# Designing a minibinder for a PF01863 domain protein

The target is a PF01863 domain protein from Selenomonas sp. CM52.

Target sequence: MKFGRGCNIVLRDGSRLILSLKAQEAESSPAEREALLNEWYRRELARAVPPLLARAETIVGKSAAEWRIKNMKTKWGTCNIRARRIWLNLQLAKYPSACLEYIIIHELTHLWERYHNAHFKSLMDKFCPDWRERKKIINTPLGD

Starting binder sequence: DDDDDDDDDDDADKELQRHIMFRFLEENLDSLLDIASKERTLAFQEPVQGFIMYVSVRLDKDNIFTIILSLKKIQ

A model of the two together, with the target as the first chain:
């Protein structure tokens, strides 16, 4: 297996993960190794988000003016309603695309309803009927 | 729990397995790389959350580390 640079991760059949890394990069500090993984997470989201966002915008009936990736400690995403800008947590790269899709739909739904009230949940039931199941998958303690 | 399997790649166990493998990788990457740098190869298995995780680590002659994680459901 050859690398051009950095860390490469391949997922097979949902049950197999293959990481490849040049030894020079492995001799770096723990912080530098974390940065290599975060670089992969960012590339994976950059690949995965555009098609999921386009689909979610069709389902929700509202469009984001822009989207960005941030490593967040306490949230999976945020929505600035006025700017129509969504932020997606870098850590979403570790979860299946169905979970990423759920978060994208959740943040777009804020363009209809600011608060997590009954109206918001009714919209989510319509836009993403199994959202509670997807939430269970990603609902790990924040701050891990 | 996801029992909808109209598609081979949407298995609920596969979704949980992806999370388990990334968590293990993040928690153990440094130690696996350290061991492989000294011993060139390492293989073992350990139970995790209803699966057996098979772990293989190798440093080849081109100085490339390869880590393979495989999960198999416990019967």
């Amino acid at each position: 297996m050859k690398f051009g640079r950095g860390c490469n991760i391949v997922l097979r059949d949902g049950s197999r993960l293959i990481l490849s890394l040049k030894a020079q990069e492995a001799e770096s500090s723990p912080a530098e190794r974390e940065a290599l993984l975060n670089e992969w997470y960012r590339r994976e989201l950059a690949r995965a988000v555009p098609p999921l966002l386009a689909r979610a915008e069709t389902i929700v009936g509202k469009s984001a003016a822009e989207w960005r990736i941030k490593n967040m400690k306490t949230k999976w995403g945020t929505c600035n309603i006025r700017a129509r800008r969504i932020w997606l947590n870098l850590q979403l790269a570790k979860y299946p695309s169905a979970c990423l899709e759920y978060i994208i739909i959740h943040e777009l739904t804020h363009l209809w309803e600011r608060y997590h009230n009954a109206h918001f949940k009714s919209l989510m039931d319509k836009f993403c009927p199994d959202w509670r199941e997807r939430k269970k998958i990603i609902n790990t303690p924040l701050g891990d | 729990d996801d029992d909808d399997d109209d598609d081979d790649d949407d298995d609920a166990d596969k979704e949980l397995q992806r999370h388990i493998m990334f968590r293990f990788l993040e928690e153990n990457l440094d130690s696996l790389l350290d061991i492989a740098s000294k011993e060139r190869t390492l293989a073992f298995q350990e139970p995790v959350q209803g699966f057996i995780m098979y772990v293989s680590v190798r440093l080849d002659k081109d100085n490339i580390f390869t880590i393979i994680l495989s999960l198999k459901k416990i019967q």

Every structure described here, and every gain, loss or lack of change in binding, was estimated by computation rather than measured.

## The binder's helix and third strand

The first mutant combined M21F, D30E and I68T, and was predicted to weaken binding. In the binder's helix, Met21 had rested on target residues Ser15, Arg16 and Leu17, and Asp30 had formed a salt bridge with target Arg33. In its third strand, Ile68 had lain against target Arg16 and Ile18. The mutant could not be placed reliably on the target, and no single replacement could be blamed. The starting design remained the template, meaning the best design so far, from which each mutant was made.

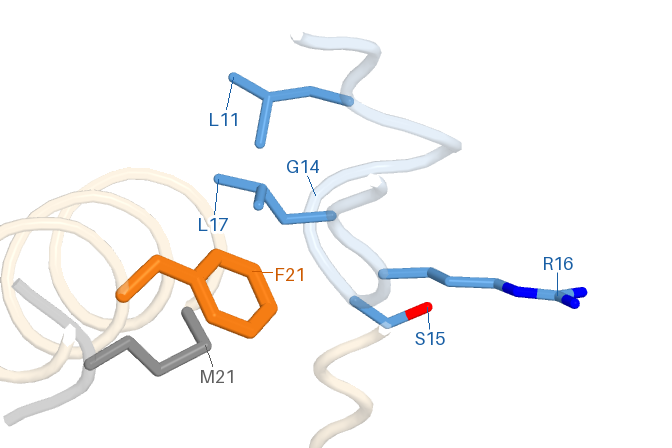
M21F beside target Leu11 and Gly14 to Leu17, with the old side chain in gray, the new one in orange and target residues in blue. In every panel, a dashed line is a polar contact in that particular model; the description keeps to bonds found in a majority of the models.

Together, F22I, E26D and F65Y were predicted to strengthen binding, and this mutant became the template. The smaller binder Ile22 kept the phenylalanine's contacts with target Trp40, Tyr41 and Lys94, but no longer reached Ile9, Leu11 or Leu17. Binder Asp26 preserved the hydrogen bond to target Tyr41 and the salt bridge with Lys94. Binder Tyr65, like the phenylalanine, paired its backbone with target Leu21 and touched Ala23 and Ala26. These contacts did not readily explain the gain.

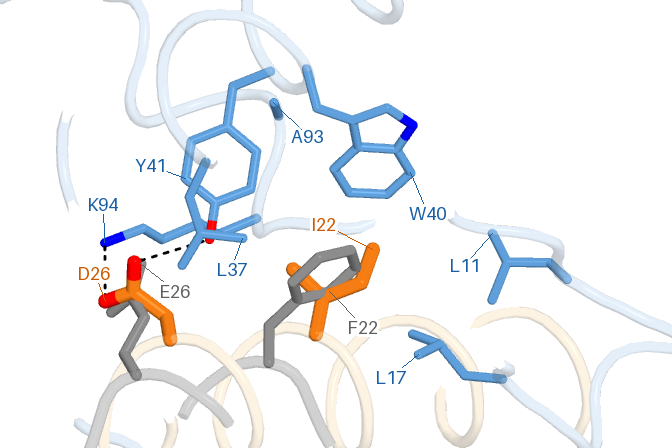
F22I and E26D among target residues including Leu37, Trp40, Tyr41 and Lys94.

## Near target Leu142 and Pro96

Q49M was predicted to weaken binding greatly and was dropped. Gln49, in a binder loop, had only grazed target Leu142 and Asp144, yet the methionine mutant had no dependable binding mode. So faint a contact could not account for the size of the effect.

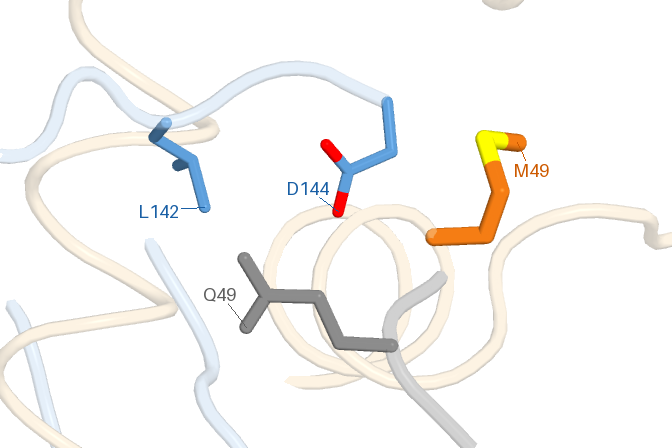
Q49M laid onto the earlier design's pose, near target Leu142 and Asp144.

With E15I, binding was predicted to weaken, so the template stood. Glu15, in the binder's helix, had accepted a hydrogen bond from the backbone of target Ser97. Isoleucine leaned on target Pro96 instead, but its side chain cannot form hydrogen bonds. The added nonpolar contact apparently did not repay the lost polar one.

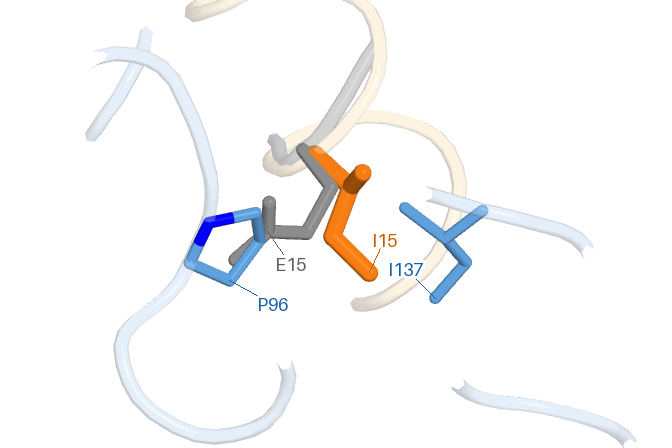
E15I near target Pro96 and Ile137, with the old binder laid onto the new pose.

## The paired strands and the helix face

The mutant carrying E27W, Y65F and I68A was predicted to weaken binding sharply and was set aside. Binder Glu27 had merely brushed target Leu142, while binder Tyr65 and Ile68 had lain along the target's strand. Alanine would cover less of target Arg16 and Ile18, and tryptophan would add bulk in place of a charge. With no trustworthy model of the complex, however, the cause stayed open.

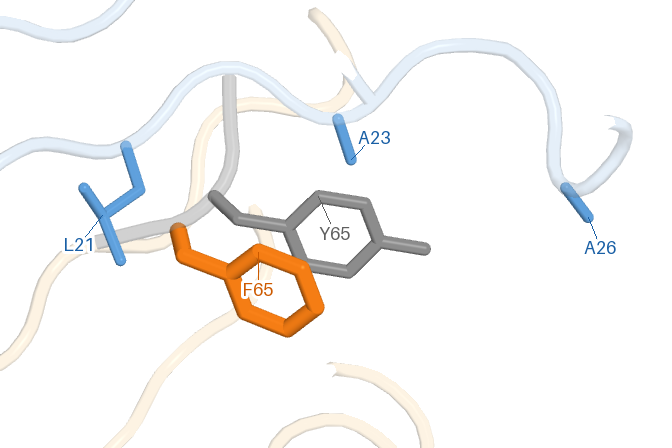
Y65F beside target Leu21, Ala23 and Ala26.

F24L, N63F and L69D were predicted to weaken binding severely, and none was kept. Binder Phe24 had made only marginal contact with target Leu142. Binder Asn63 and Leu69 had formed backbone hydrogen bonds with target Ala23 and Leu17, respectively, and Leu69 had also packed against Leu17. The mutant's placement was uncertain. Aspartate suits neither a strand nor a leucine neighbour, making L69D a plausible but unproven culprit.

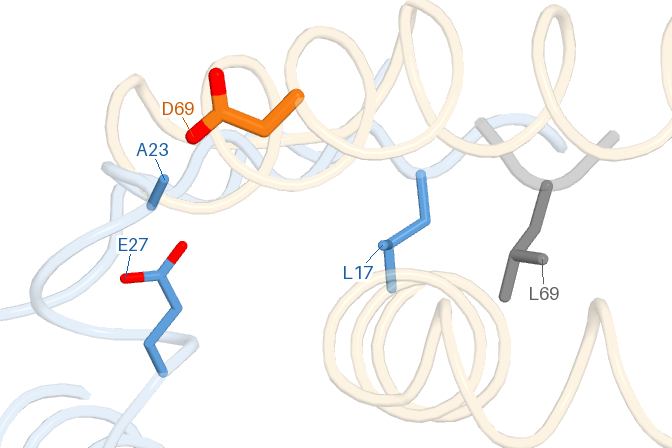
L69D laid onto the earlier design's pose, with target Leu17, Ala23 and Glu27.

For K14N, R18M and D26E, all in the binder's helix, the prediction was much weaker binding, and the template was unchanged. Binder Lys14 had touched target Gly14, Arg18 had touched target Leu11, and Asp26 had engaged target Tyr41 and Lys94. No reliable complex emerged. Removing two positive charges may have mattered, since glutamate at position 26 had been tolerated in the starting design.

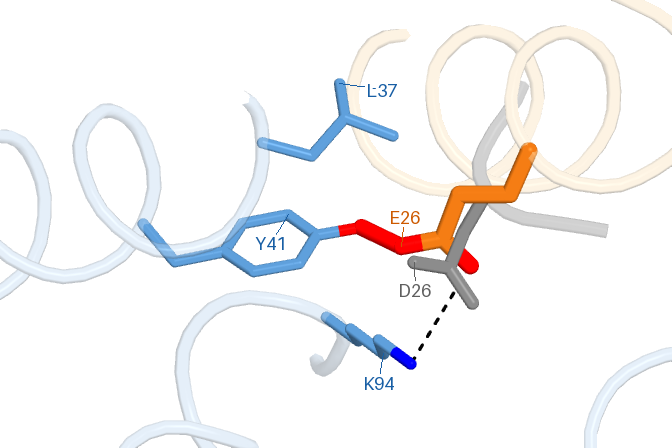
D26E beside target Leu37, Tyr41 and Lys94.

The combination of E15D, L16I, S37K and I68V was predicted to strengthen binding and became the template. The shorter binder Asp15 kept the hydrogen bond to the backbone of target Ser97, added one to its side chain, and packed against Pro96 and Ser97. Binder Lys37 reached target Glu27, where serine had made no lasting contact. Binder Val68 still covered target Arg16 and Ile18, and position 16 stayed clear of the target. Asp15 and Lys37 were likely contributors, though neither was tested alone.

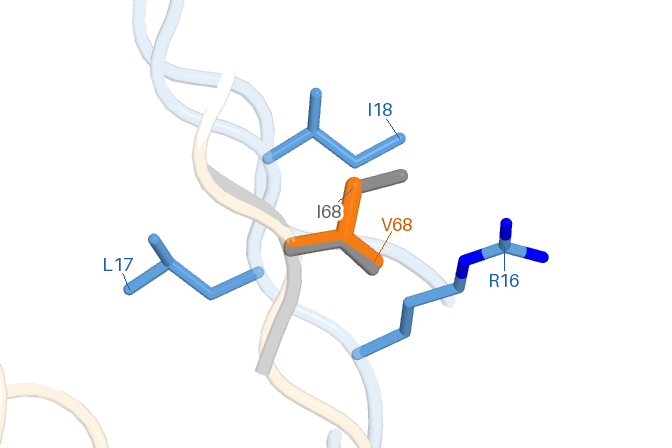
I68V against target Arg16, Leu17 and Ile18.

## Along the binder's helix

D15M was predicted to weaken binding and was not kept. Methionine still touched target Pro96 but gave up the hydrogen bonds to Ser97. A salt bridge formed between binder Arg18 and target Glu44 without making up the difference. Together with E15I, this suggested that position 15 needed a hydrogen-bond acceptor more than a nonpolar surface.

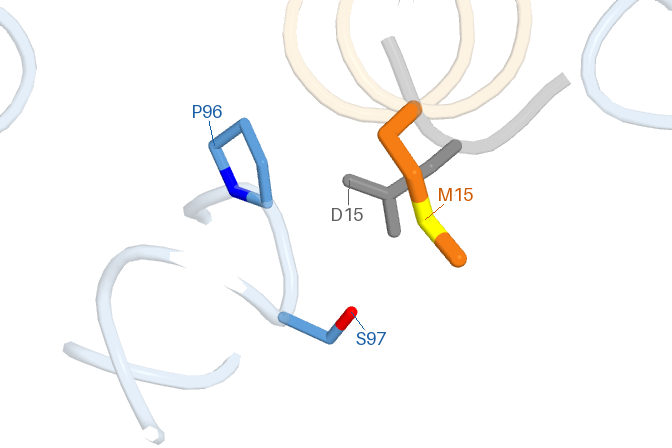
D15M beside target Pro96 and Ser97.

L33I was predicted to leave binding about the same, and leucine was retained. Binder Leu33 had touched target Leu21, Ala26 and Arg33, whereas isoleucine reached only Ala26. The position seemed to tolerate a change of shape between similar hydrophobic side chains.

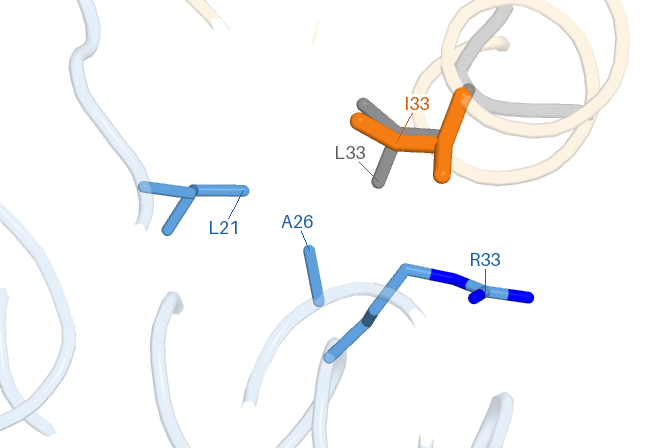
L33I near target Leu21, Ala26 and Arg33.

Q17K was predicted to strengthen binding, and the lysine joined the template. Binder Gln17 had rested on target Ser15, and lysine extended that contact to Gly14. Next to it, binder Arg18 formed the salt bridge with target Glu44, although it also came near the like-charged Arg47. Farther along, binder Asp30 touched target Pro30. The gain may have reflected both the longer side chain and these small adjustments.

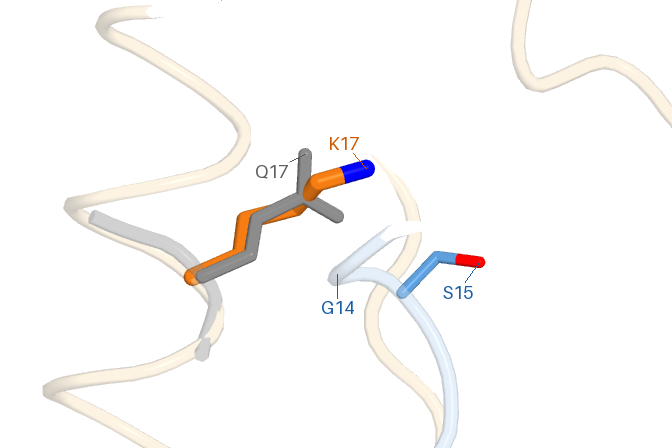
Q17K beside target Gly14 and Ser15.

## Side chains of the third strand

Weaker binding was predicted for I67M, so isoleucine stayed. Binder Met67 preserved the backbone pairing with target Leu19 but lost the packing against it, and binder Leu33 lost contact with target Leu21 and Arg33. Isoleucine, branched close to the backbone, favors strands and probably fitted here better than flexible methionine.

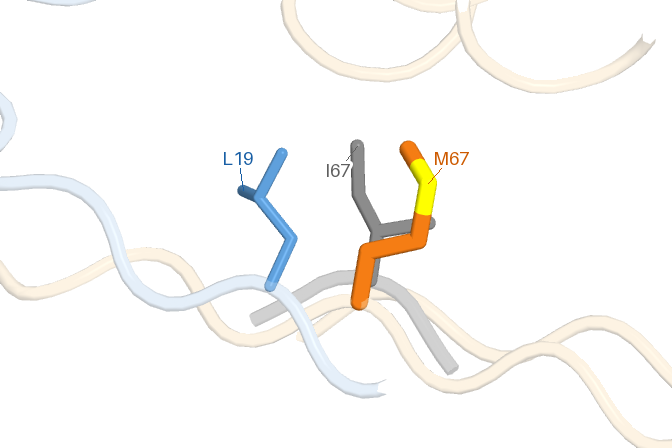
I67M beside target Leu19.

On its own, Y65F was predicted to weaken binding greatly and was rejected. In this template, binder Tyr65 donated a hydrogen bond to target Glu27. Phenylalanine kept the backbone pairing with target Leu21 and the packing on Ala23 and Ala26, but lost Glu27. Binder Lys37 also left that glutamate, and the salt bridge from binder Asp34 to target Arg33 disappeared. Because only a hydroxyl had been removed, that group appeared to help organize the surrounding polar contacts.

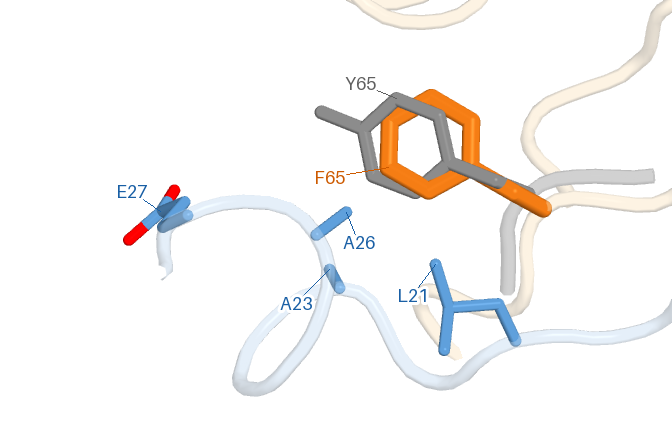
Y65F among target Leu21, Ala23, Ala26 and Glu27.

## Around target Lys94 and the binder's ends

Introducing D15E, I22R and Q49N was predicted to weaken binding heavily, and the template stood. Binder Asp15 had hydrogen-bonded to target Ser97, and Gln49 had skimmed target Pro141 and Leu142. Binder Ile22 had nestled against target Trp40, Tyr41 and Lys94, where arginine would bring a positive charge between aromatic rings and a lysine. That was a reasonable suspect, but the mutant had no credible placement with which to check it.

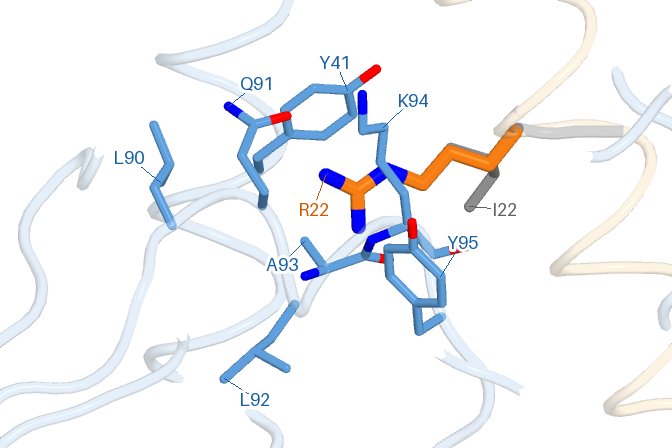
I22R laid onto the earlier design's pose, near target Tyr41 and Leu90 to Tyr95.

A mutant with K17R, F24Y and D26E was predicted to weaken binding substantially and was discarded. Binder Arg17 touched target Gly14 but not Ser15, and binder Tyr24 lost the phenylalanine's slight contact with target Leu142. Binder Glu26 kept the salt bridge with target Lys94 but lost the hydrogen bond to Tyr41 and the packing on Leu37. Aspartate's shorter reach may have suited this template better, although the replacements were not separated.

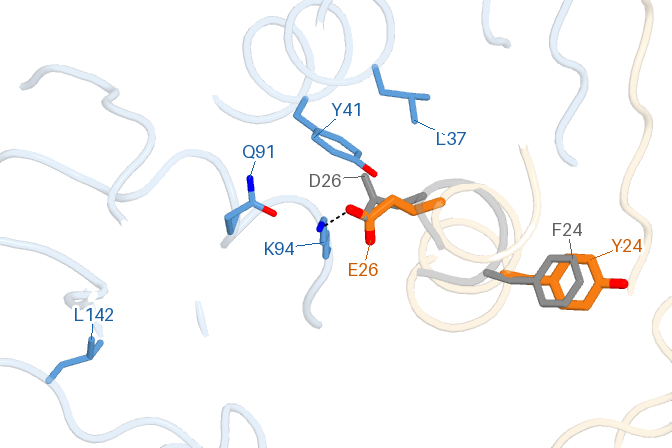
D26E and F24Y with target Leu37, Tyr41, Gln91, Lys94 and Leu142.

D1S, D5L and L71A together were predicted to strengthen binding and were kept. Binder positions 1 and 5 had no persistent target contact before or after. Binder Ala71 only grazed target Ser15, with which Leu71 had formed a backbone hydrogen bond. Elsewhere, binder Asp15, Arg18 and Arg23 gained hydrogen bonds to the backbones of target Ala98, Tyr95 and Thr140, respectively. The helix may have settled slightly differently, but contacts at the replaced positions did not explain the gain.

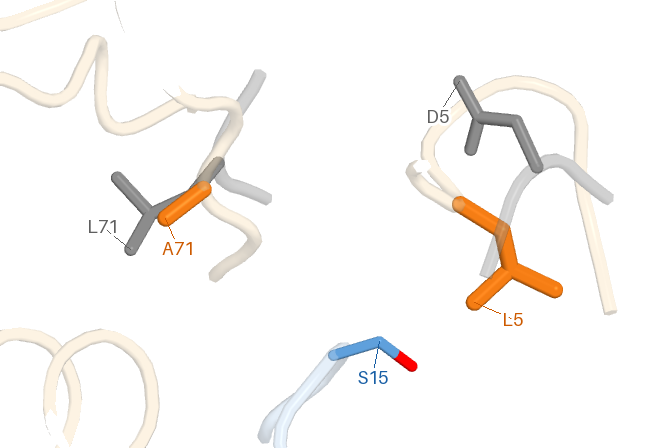
L71A and D5L, with target Ser15.

## The whole interface

This mutant was the best design overall, with a confidently modelled interface and much stronger predicted binding than the start. It carried D1S, D5L, E15D, L16I, Q17K, F22I, E26D, S37K, F65Y, I68V and L71A.

Final binder sequence: SDDDLDDDDDDADKDIKRHIMIRFLDENLDSLLDIAKKERTLAFQEPVQGFIMYVSVRLDKDNIYTIVLSAKKIQ

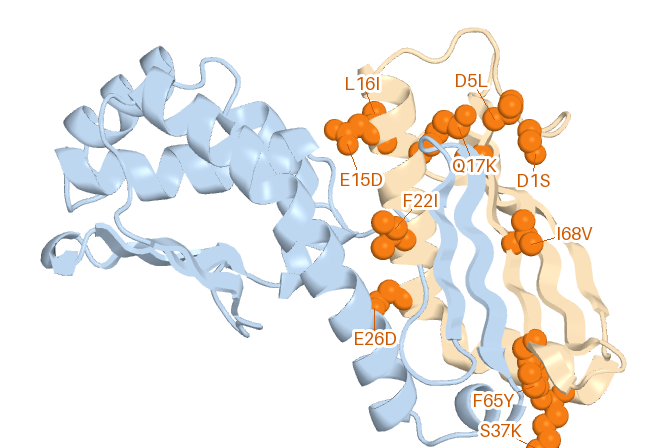
The final complex, with the target in pale blue, the binder in pale orange and side chains that differ from the start as orange spheres.

The predictions favored a binder strand whose positions 63, 65, 67 and 69 paired with the backbone of target Ala23, Leu21, Leu19 and Leu17. Single replacements supported tyrosine at 65, able to hydrogen-bond to target Glu27, and isoleucine at 67, against target Leu19. The best design also placed valine at 68 and leucine at 69 against target Ile18 and Leu17.

On the helix, the predictions favored an acceptor such as aspartate at 15, facing target Ser97, and lysine over glutamine at 17. Binder Met21, Ile22, Leu25, Leu29 and Leu33 supplied hydrophobic packing, with isoleucine also tolerated at 33. Complementary charges joined binder Arg18 to target Glu44, Asp26 to Lys94, and Asp30 to Arg33.

The clearest things to avoid, by prediction, were nonpolar side chains at binder position 15, loss of the Tyr65 hydroxyl, and methionine at 49 or 67. Charges at 22 or 69, a return to glutamate at 26, and threonine or alanine at 68 were also suspect, but were tested only alongside other replacements.